The surface this nanobody covers is mixed in character: a greasy hollow lies beside a strongly basic patch, with a few acidic residues along one edge. It belongs to a PPOX class F420-dependent oxidoreductase from an actinobacterium, one of a family of enzymes that use the deazaflavin cofactor F420. All structures and binding outcomes described here are computed predictions, and none has been measured.

Target sequence: MKHIDEPGAVAAIENARCISLTTFKKDRTAVSTPIWFNILDGKIVVTTEAEAWKTKRIANNPQVQFATCSLRGKVTGPTFHATARVLPATELPRVMAAKKRRYFTARLIQLMPSKRDQVAIEITPVR
Starting nanobody: QVQLVESGGGLVQPGRSLRLSCAASGYSLFGDSSAWYRQAPGKQRELVASINGFGFTTYADSVKGRFTISRDNGKNTVYLQMNSLKPEDTAVYYCNVDYGEYWGQGTQVTVSS

Residues are numbered sequentially along each chain, not by an antibody scheme. On the target, C18, P34, I35, W36 and L71 form the greasy hollow. K25, K54 and R57 supply positive charge around W53, while E49 and E51 form the acidic edge near R116. In the starting model, the binder's CDR2 places F54 in the hollow and F56 over L71 and R72. Its CDR1 lies along the acidic edge with Y27 and S28, and D32 forms a salt bridge with K54. In CDR3, D98 pairs with K54 and R57, Y99 covers V31 and T33, and Y102 rests on W53.

The first candidate carries Y27W, F56Y and V97I. Y27 in CDR1 packs against target E51 and A52, F56 in CDR2 covers L71 and R72, and V97 in CDR3 only grazes W53. Together the substitutions are predicted to be neutral, so the starting nanobody remains the working design. W27 extends its contact to W53, Y56 keeps both of its neighbors, and I97 still only grazes W53. The D98 side chain loses a hydrogen bond to the W53 backbone, a loss that may offset the wider reach of tryptophan.

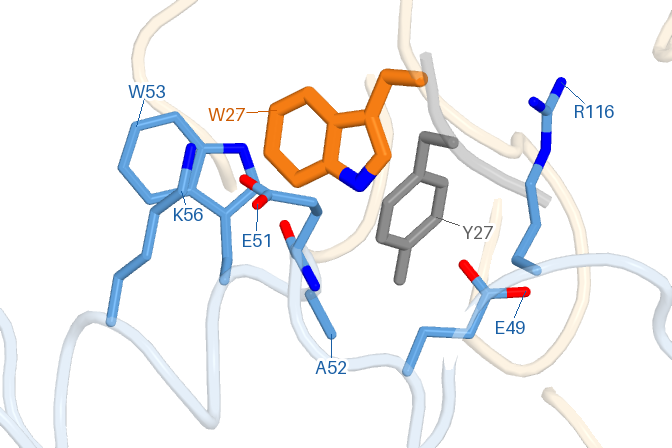
Y27W near target residues E51, A52 and W53, with the old side chain in gray, the new one in orange and the target's residues in blue. Dashes in these pictures mark polar contacts in a single prediction; the discussion ignores those that don't recur across predictions.

The next candidate combines D32N, F54I and F56L. It replaces the acid that pairs with K54, the ring buried among C18, P34, I35, W36 and L71, and the ring over L71 and R72. The set is predicted to be strongly deleterious, and the working design stands. The model finds no trustworthy placement for this variant, so there are no new contacts to interpret. Leucine at 56 gives up an aromatic surface, which may contribute, but the three effects cannot be separated.

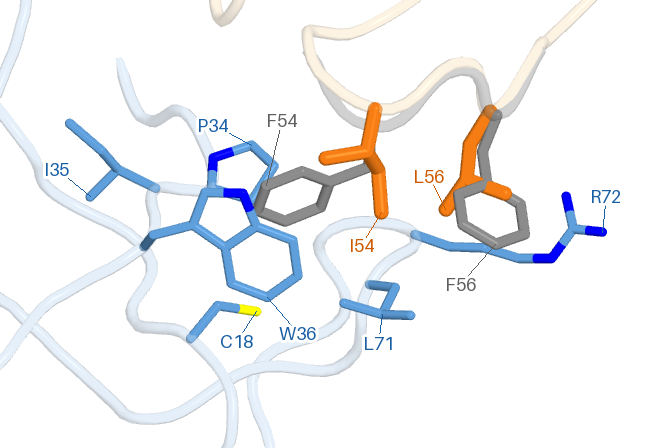
F54I and F56L, laid onto the earlier design's pose, near target residues P34, W36, L71 and R72.

Another candidate brings Y27W back, now with F30Y and Y99D. F30 in CDR1 merely brushes M112, while Y99 covers V31 and T33 and uses its backbone to hydrogen-bond with K25. The combination is predicted to be beneficial and becomes the working design. The pose shifts: W27 packs on E51, W53 and K56, and Y30 on E49 and S114. D99 keeps the backbone bond to K25 but loses the packing. The backbones of S28 and G31 gain bonds to E51 and K54, and D32 gains a salt bridge with R57, while D98 gives up several hydrogen bonds. A negative charge at 99 probably suits the neighborhood of K25, though no salt bridge forms there.

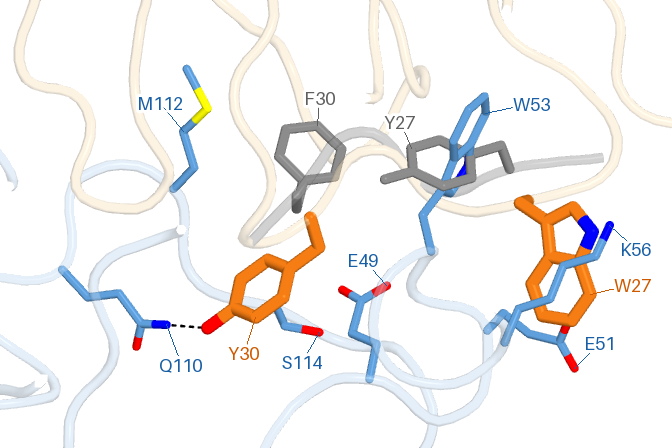
Y27W and F30Y, with the old binder laid onto the new pose, near target residues E49, E51, W53, K56 and S114.

From this new working design, a candidate takes W27Y, Y30F and F56G. The first two restore the starting residues, giving up side chains that pack on E51, W53 and K56 and on E49 and S114. The third removes the ring over L71 and R72. This set is predicted to destabilize the complex severely, and it is not carried forward. No dependable pose emerges. Since Y27 and F30 were both present in the starting design, the bare glycine at 56 is the likelier problem, though that remains an inference.

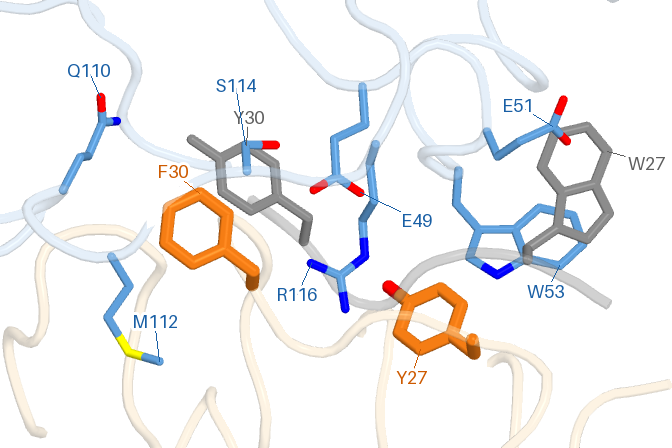
W27Y and Y30F near target residues E49, E51, W53 and S114.

S28V, G55D and G100L come next. The S28 side chain hydrogen-bonds to E49, and its backbone pairs with that of E51. G55 has no lasting contact with the target, and G100 lies only lightly against K25. The candidate is predicted to be highly damaging, leaving the working design unchanged. V28 makes only slight contact with R116, and D55 finds no partner, although L100 packs on W53. The pose moves, and W27, Y30 and G31 lose contacts with K56, E49 and K54. Valine's side chain cannot hydrogen-bond to E49 as serine's does, a plausible part of the loss.

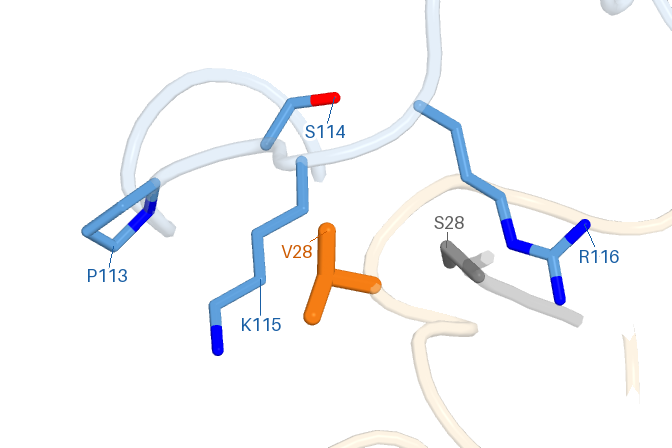
S28V, with the old binder laid onto the new pose, near target residues S114, K115 and R116.

A further candidate pairs S28R with G31S and D99S. It alters the serine that bonds to E49 and E51, a glycine whose backbone bonds to K54, and the aspartate whose backbone bonds to K25. Together they are predicted to be deleterious, so the working design is kept. R28 has no stable contact. S31 gains a side-chain bond to E49 and keeps the backbone bond to K54, while S99 just touches K25 and V31. E101 gains a salt bridge with R57 as D32 loses its own. Serine at 99 also removes a negative charge from near K25, which may weaken the fit.

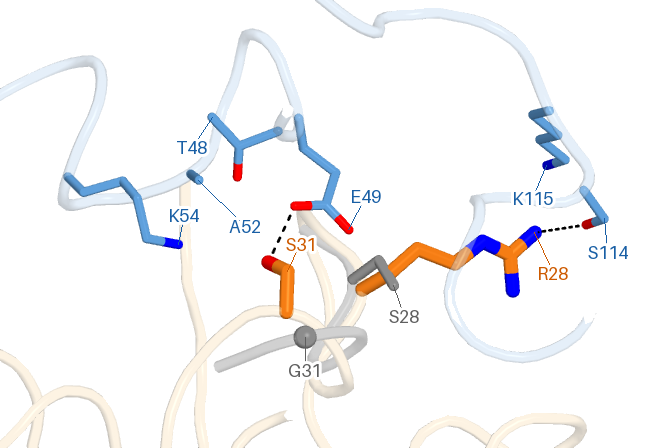
S28R and G31S, with the old binder laid onto the new pose, near target residues T48, E49, K54 and K115.

The following candidate has Y30F, F56V and D99Y. Y30 packs on E49 and S114, F56 on L71 and R72, and D99 holds K25 through its backbone. The outcome is predicted to be damaging, and the design before it remains in place. F30 hardly meets E49, while V56 still touches L71 and R72. Y99 packs on target V31, S32 and T33 but loses the K25 bond, and S28 no longer pairs with E51. Phenylalanine lacks tyrosine's hydroxyl, perhaps making it a poorer match for polar E49 and S114.

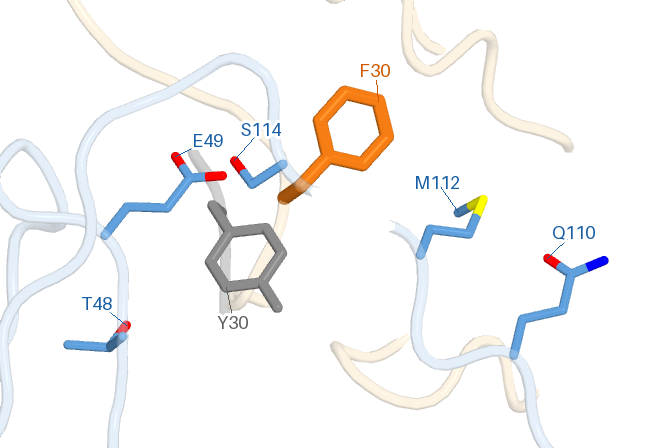
Y30F near target residues T48, E49, M112 and S114.

Y30K, N52G and G100S make up another candidate. Here Y30 still packs on E49 and S114, the N52 side chain in CDR2 hydrogen-bonds to the backbones of L71 and R72, and G100 lies lightly against K25. The trio is predicted to be strongly deleterious and is set aside. The modelled position is too uncertain to read contacts from. Glycine at 52 has no side chain with which to replace asparagine's hydrogen bonds, one likely cost among three changes.

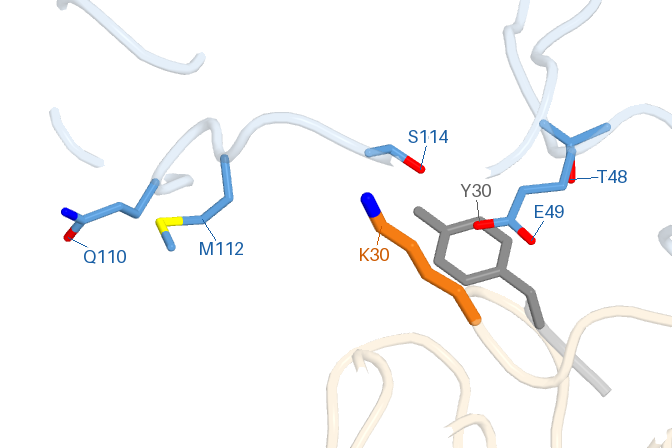
Y30K near target residues T48, E49, M112 and S114.

F54I, D98S and Y102A are tried together next. F54 fills the hollow from C18 to L71. D98 packs on W53, forms a salt bridge with R57 and bonds to K25 through its backbone, and Y102 also packs on W53. The combination is predicted to stabilize the complex, and it becomes the working design. I54 keeps P34, I35, W36 and L71 but loses C18. S98 still packs on W53, A102 has no steady contact, and E101 now packs on W53. Removing the large ring at 102 may ease crowding around that tryptophan.

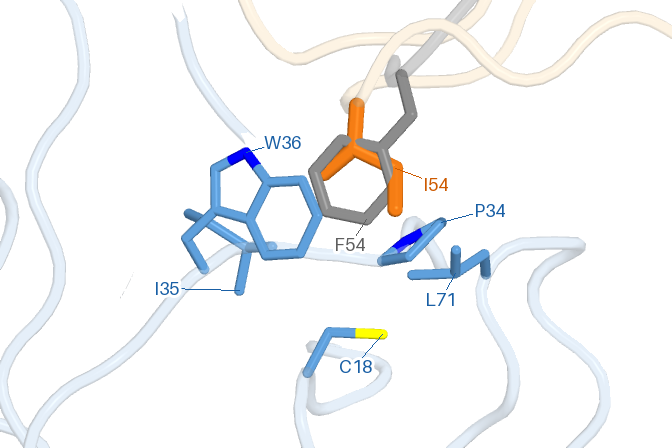
F54I near target residues C18, P34, I35, W36 and L71.

The next candidate carries I54F, F56V and S98D, altering residues that touch the hollow, the L71–R72 surface and W53. It is predicted to be severely damaging, so I54, F56 and S98 stay. Locally, little looks amiss: F54 regains C18, V56 keeps L71 and R72, and D98 packs on V31 and W53 and forms a salt bridge with R57. Elsewhere, S28 loses its pairing with E51, Y30 its packing on T48, and D32 its salt bridge with R57. Valine's lack of a ring may matter, but the contacts do not fully explain so large a drop.

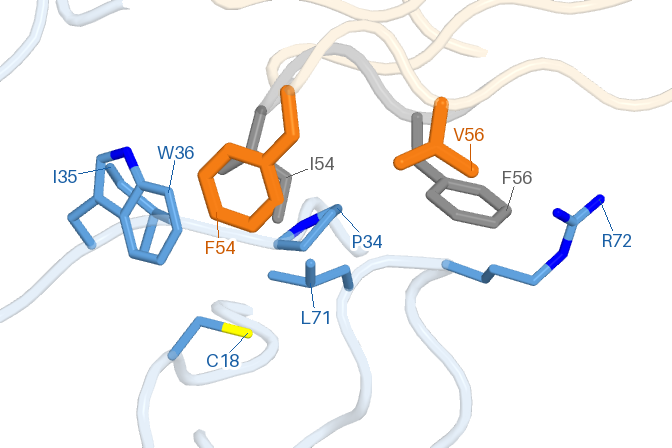
I54F and F56V near target residues C18, P34, W36, L71 and R72.

With G31Q, F56H and S98R, the starting contacts are G31's backbone bond to K54, F56's cover over L71 and R72, and S98's packing on W53. This candidate is predicted to be deleterious and is not adopted. Q31 packs on I35 and its side chain bonds to the T47 backbone. H56 keeps its contacts, and R98 turns to the backbone of target S32 and to T33. The pose shifts, and D32 loses its salt bridges with K54 and R57. Arginine at 98 adds positive charge to an already basic region, a probable source of strain.

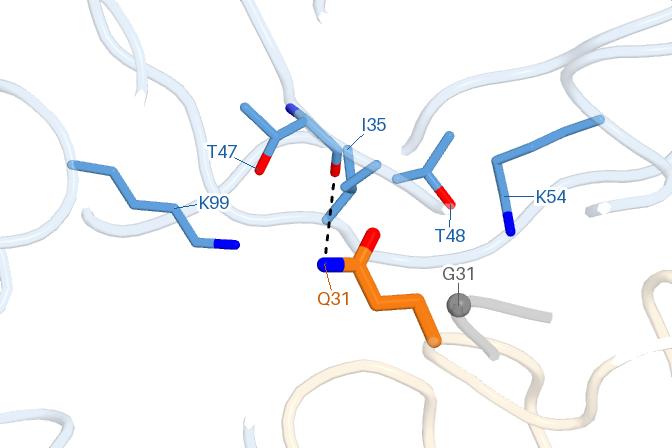
G31Q near target residues I35, T47, T48 and K54.

G26Y, G53N and F56Y form another set. G26 lies lightly against E51, G53 lightly against P34, and F56 on L71 and R72. The result is predicted to destabilize the complex strongly, and the working design holds. Y26 finds no stable partner, N53 bonds through its side chain to the P34 backbone, and Y56 keeps its packing. S28, Y30 and D32 lose contacts with E51, T48 and K54. Because Y56 appeared in the neutral first candidate, the bulk added at 26 or 53 is a likelier cause.

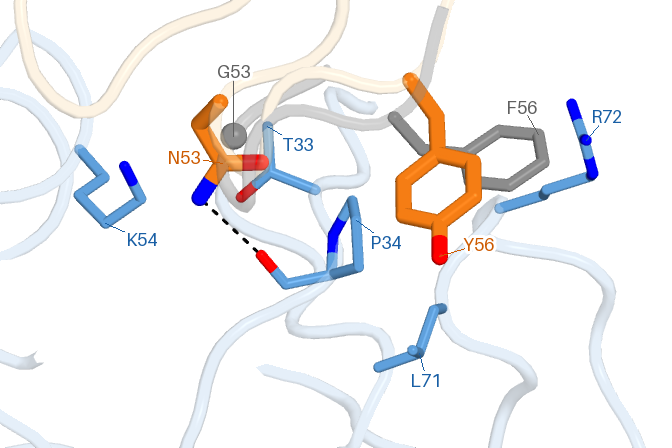
G53N and F56Y near target residues T33, P34, L71 and R72.

A candidate with I54P, F56W and E101N touches both CDR2 anchors and an acid in CDR3. I54 occupies the hollow, F56 covers L71 and R72, and E101 packs on K25 and W53 while forming a salt bridge with R57. The set is predicted to be highly deleterious and goes no further. Its placement is unreliable, so the cause cannot be read from contacts. Asparagine is uncharged and cannot replace glutamate's salt bridge, which probably accounts for some of the loss.

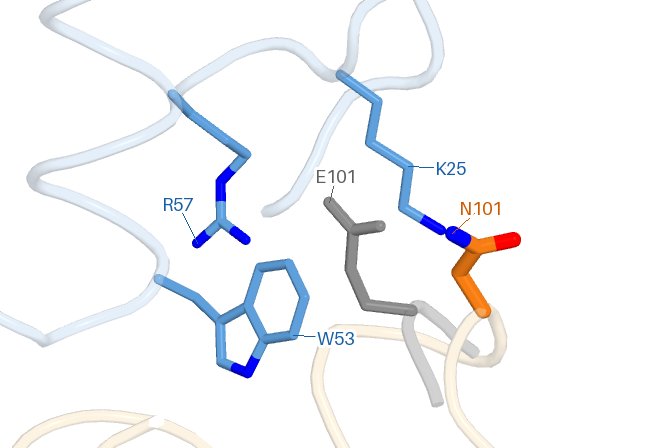
E101N, laid onto the earlier design's pose, near target residues K25, W53 and R57.

Y30N, D32N and S33T all fall in CDR1. Y30 packs on T48 and E49. D32 forms salt bridges with K54 and R57, and its side chain bonds to the W53 backbone, while S33 lightly meets target T33. Together the substitutions are predicted to be severely damaging, and none is retained. The model again gives no secure pose. Asparagine at 30 is small and lacks the ring that packs against T48 and E49, a possible contributor.

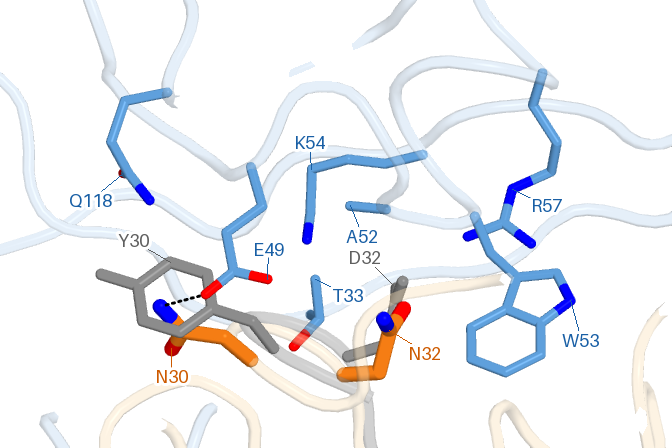
Y30N and D32N near target residues E49, W53, K54 and R57.

The candidate after that has W27Y, I54F and F56G. W27 packs on E51, W53 and K56, I54 on the hollow, and F56 on L71 and R72. It is predicted to be strongly deleterious, leaving the working design as it was. Y27 contacts A52 and W53, and F54 reaches C18 again, but G56 touches nothing steadily. N52 gains a side-chain bond to the R72 backbone, while S28, Y30 and D32 each lose a contact. Glycine cannot cover L71 and R72, the most evident local deficit.

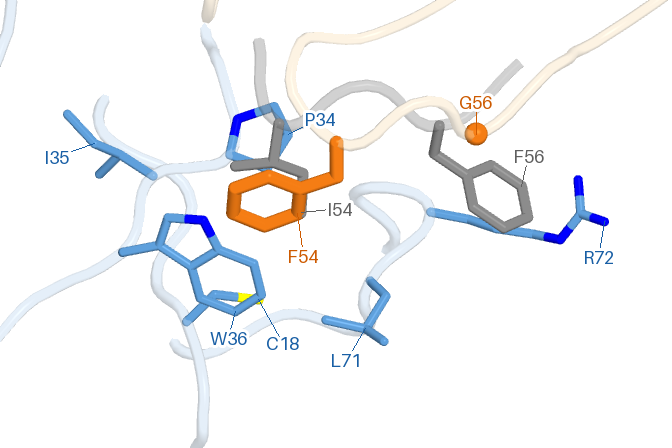
I54F and F56G near target residues C18, P34, W36, L71 and R72.

Y30E, G31D and S98F are introduced next, replacing the tyrosine on T48 and E49, the glycine whose backbone holds K54, and the serine on W53. The candidate is predicted to destabilize the complex strongly and is dropped. No believable arrangement is available to examine. Glutamate at 30 would bring negative charge close to the target's own E49, where repulsion is likely.

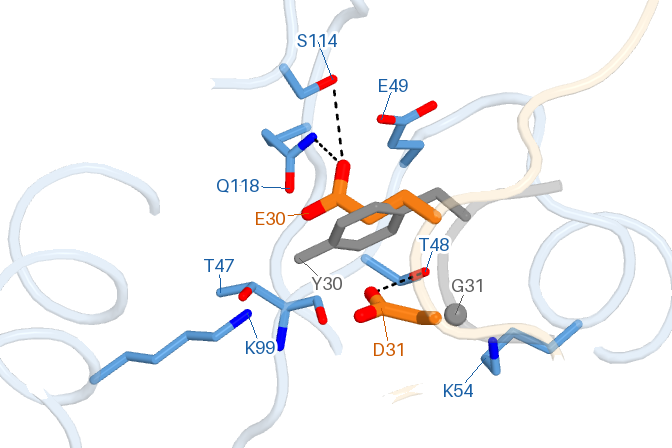
Y30E and G31D near target residues T48, E49 and K54.

Another candidate unites D32S, I54F and S98D. D32 pairs with K54 and R57 and bonds to the W53 backbone, I54 packs in the hollow, and S98 rests on W53. The combination is predicted to be advantageous and becomes the working design. S32 only skims T33 and W53. F54 contacts C18, P34, I35, W36 and L71, and D98 packs on V31 and R57 while forming a salt bridge with R57. N52 also bonds through its side chain to the R72 backbone. The charge given up at 32 is partly restored at 98, which may explain why the loss is bearable. I54F and S98D fared badly earlier alongside F56V, so their value seems to depend on context.

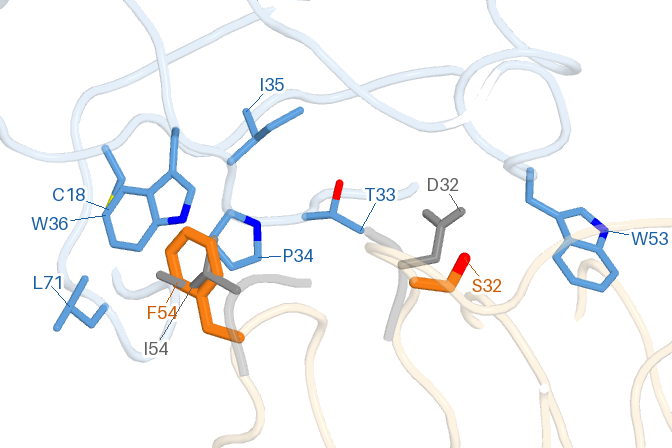
D32S and I54F near target residues C18, P34, W36, W53 and L71.

F56V, E101D and A102Y follow. F56 covers L71 and R72, E101 packs on K25 and W53 and forms a salt bridge with R57, and A102 barely meets W53. The set is predicted to be severely deleterious, and the working design is unchanged. V56 retains its contacts and Y102 packs on W53, but D101 exchanges R57 for a salt bridge with K25 and leaves W53. N52 and D99 also lose their bonds to R72 and K25. Aspartate is shorter than glutamate, which may be why it does not keep both R57 and W53.

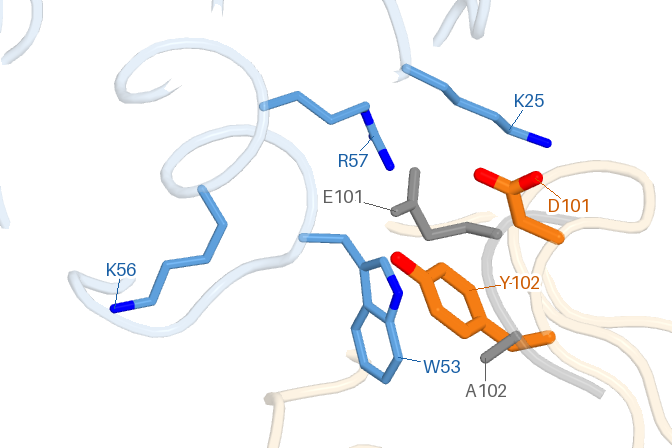
E101D and A102Y near target residues K25, W53 and R57.

The best design overall is therefore the one that combines D32S, I54F and S98D with the substitutions carried forward before them. Relative to the start it differs by Y27W, F30Y, D32S, Y99D and Y102A, with F54 and D98 back at their original identities. It is predicted to bind far better than the starting nanobody, although the modelled interface is only moderately certain.

Final nanobody: QVQLVESGGGLVQPGRSLRLSCAASGWSLYGSSSAWYRQAPGKQRELVASINGFGFTTYADSVKGRFTISRDNGKNTVYLQMNSLKPEDTAVYYCNVDDGEAWGQGTQVTVSS

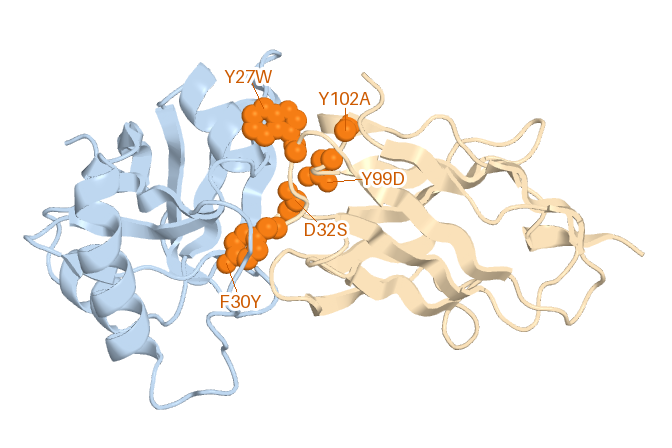
The whole final complex, with the target in pale blue, the binder in pale orange, and the side chains that differ from the start shown as orange spheres.

What this target appears to want is a binder that fills its hollow, answers its basic patch with acid, and keeps its acidic edge free of added negative charge. The predictions favor a large hydrophobic residue at 54, where both phenylalanine and isoleucine occur in successful combinations. At 56 they favor an aromatic ring over L71 and R72. Phenylalanine is the safest choice, tyrosine was neutral in one set, and glycine, valine and leucine appeared only in sets that lost ground. N52 is worth keeping for its side-chain bonds to the loop backbone.

Along the acidic edge, the predictions favor tryptophan at 27, small and polar S28, and tyrosine at 30. Lysine, asparagine and glutamate at 30 all belonged to strongly unfavorable sets. G31 is best left alone, since serine, glutamine and aspartate there brought no gain. Facing K25 and R57, D99 and E101 look valuable, and even the shorter aspartate at 101 came with a large loss. Position 98 suits aspartate or serine better than arginine or phenylalanine. An acid at 32 seems dispensable when D98 is present, but asparagine there appeared only in failed sets. At 102, alanine is favored over tyrosine. Because substitutions were always tested in groups, these are preferences to test one at a time, not settled rules.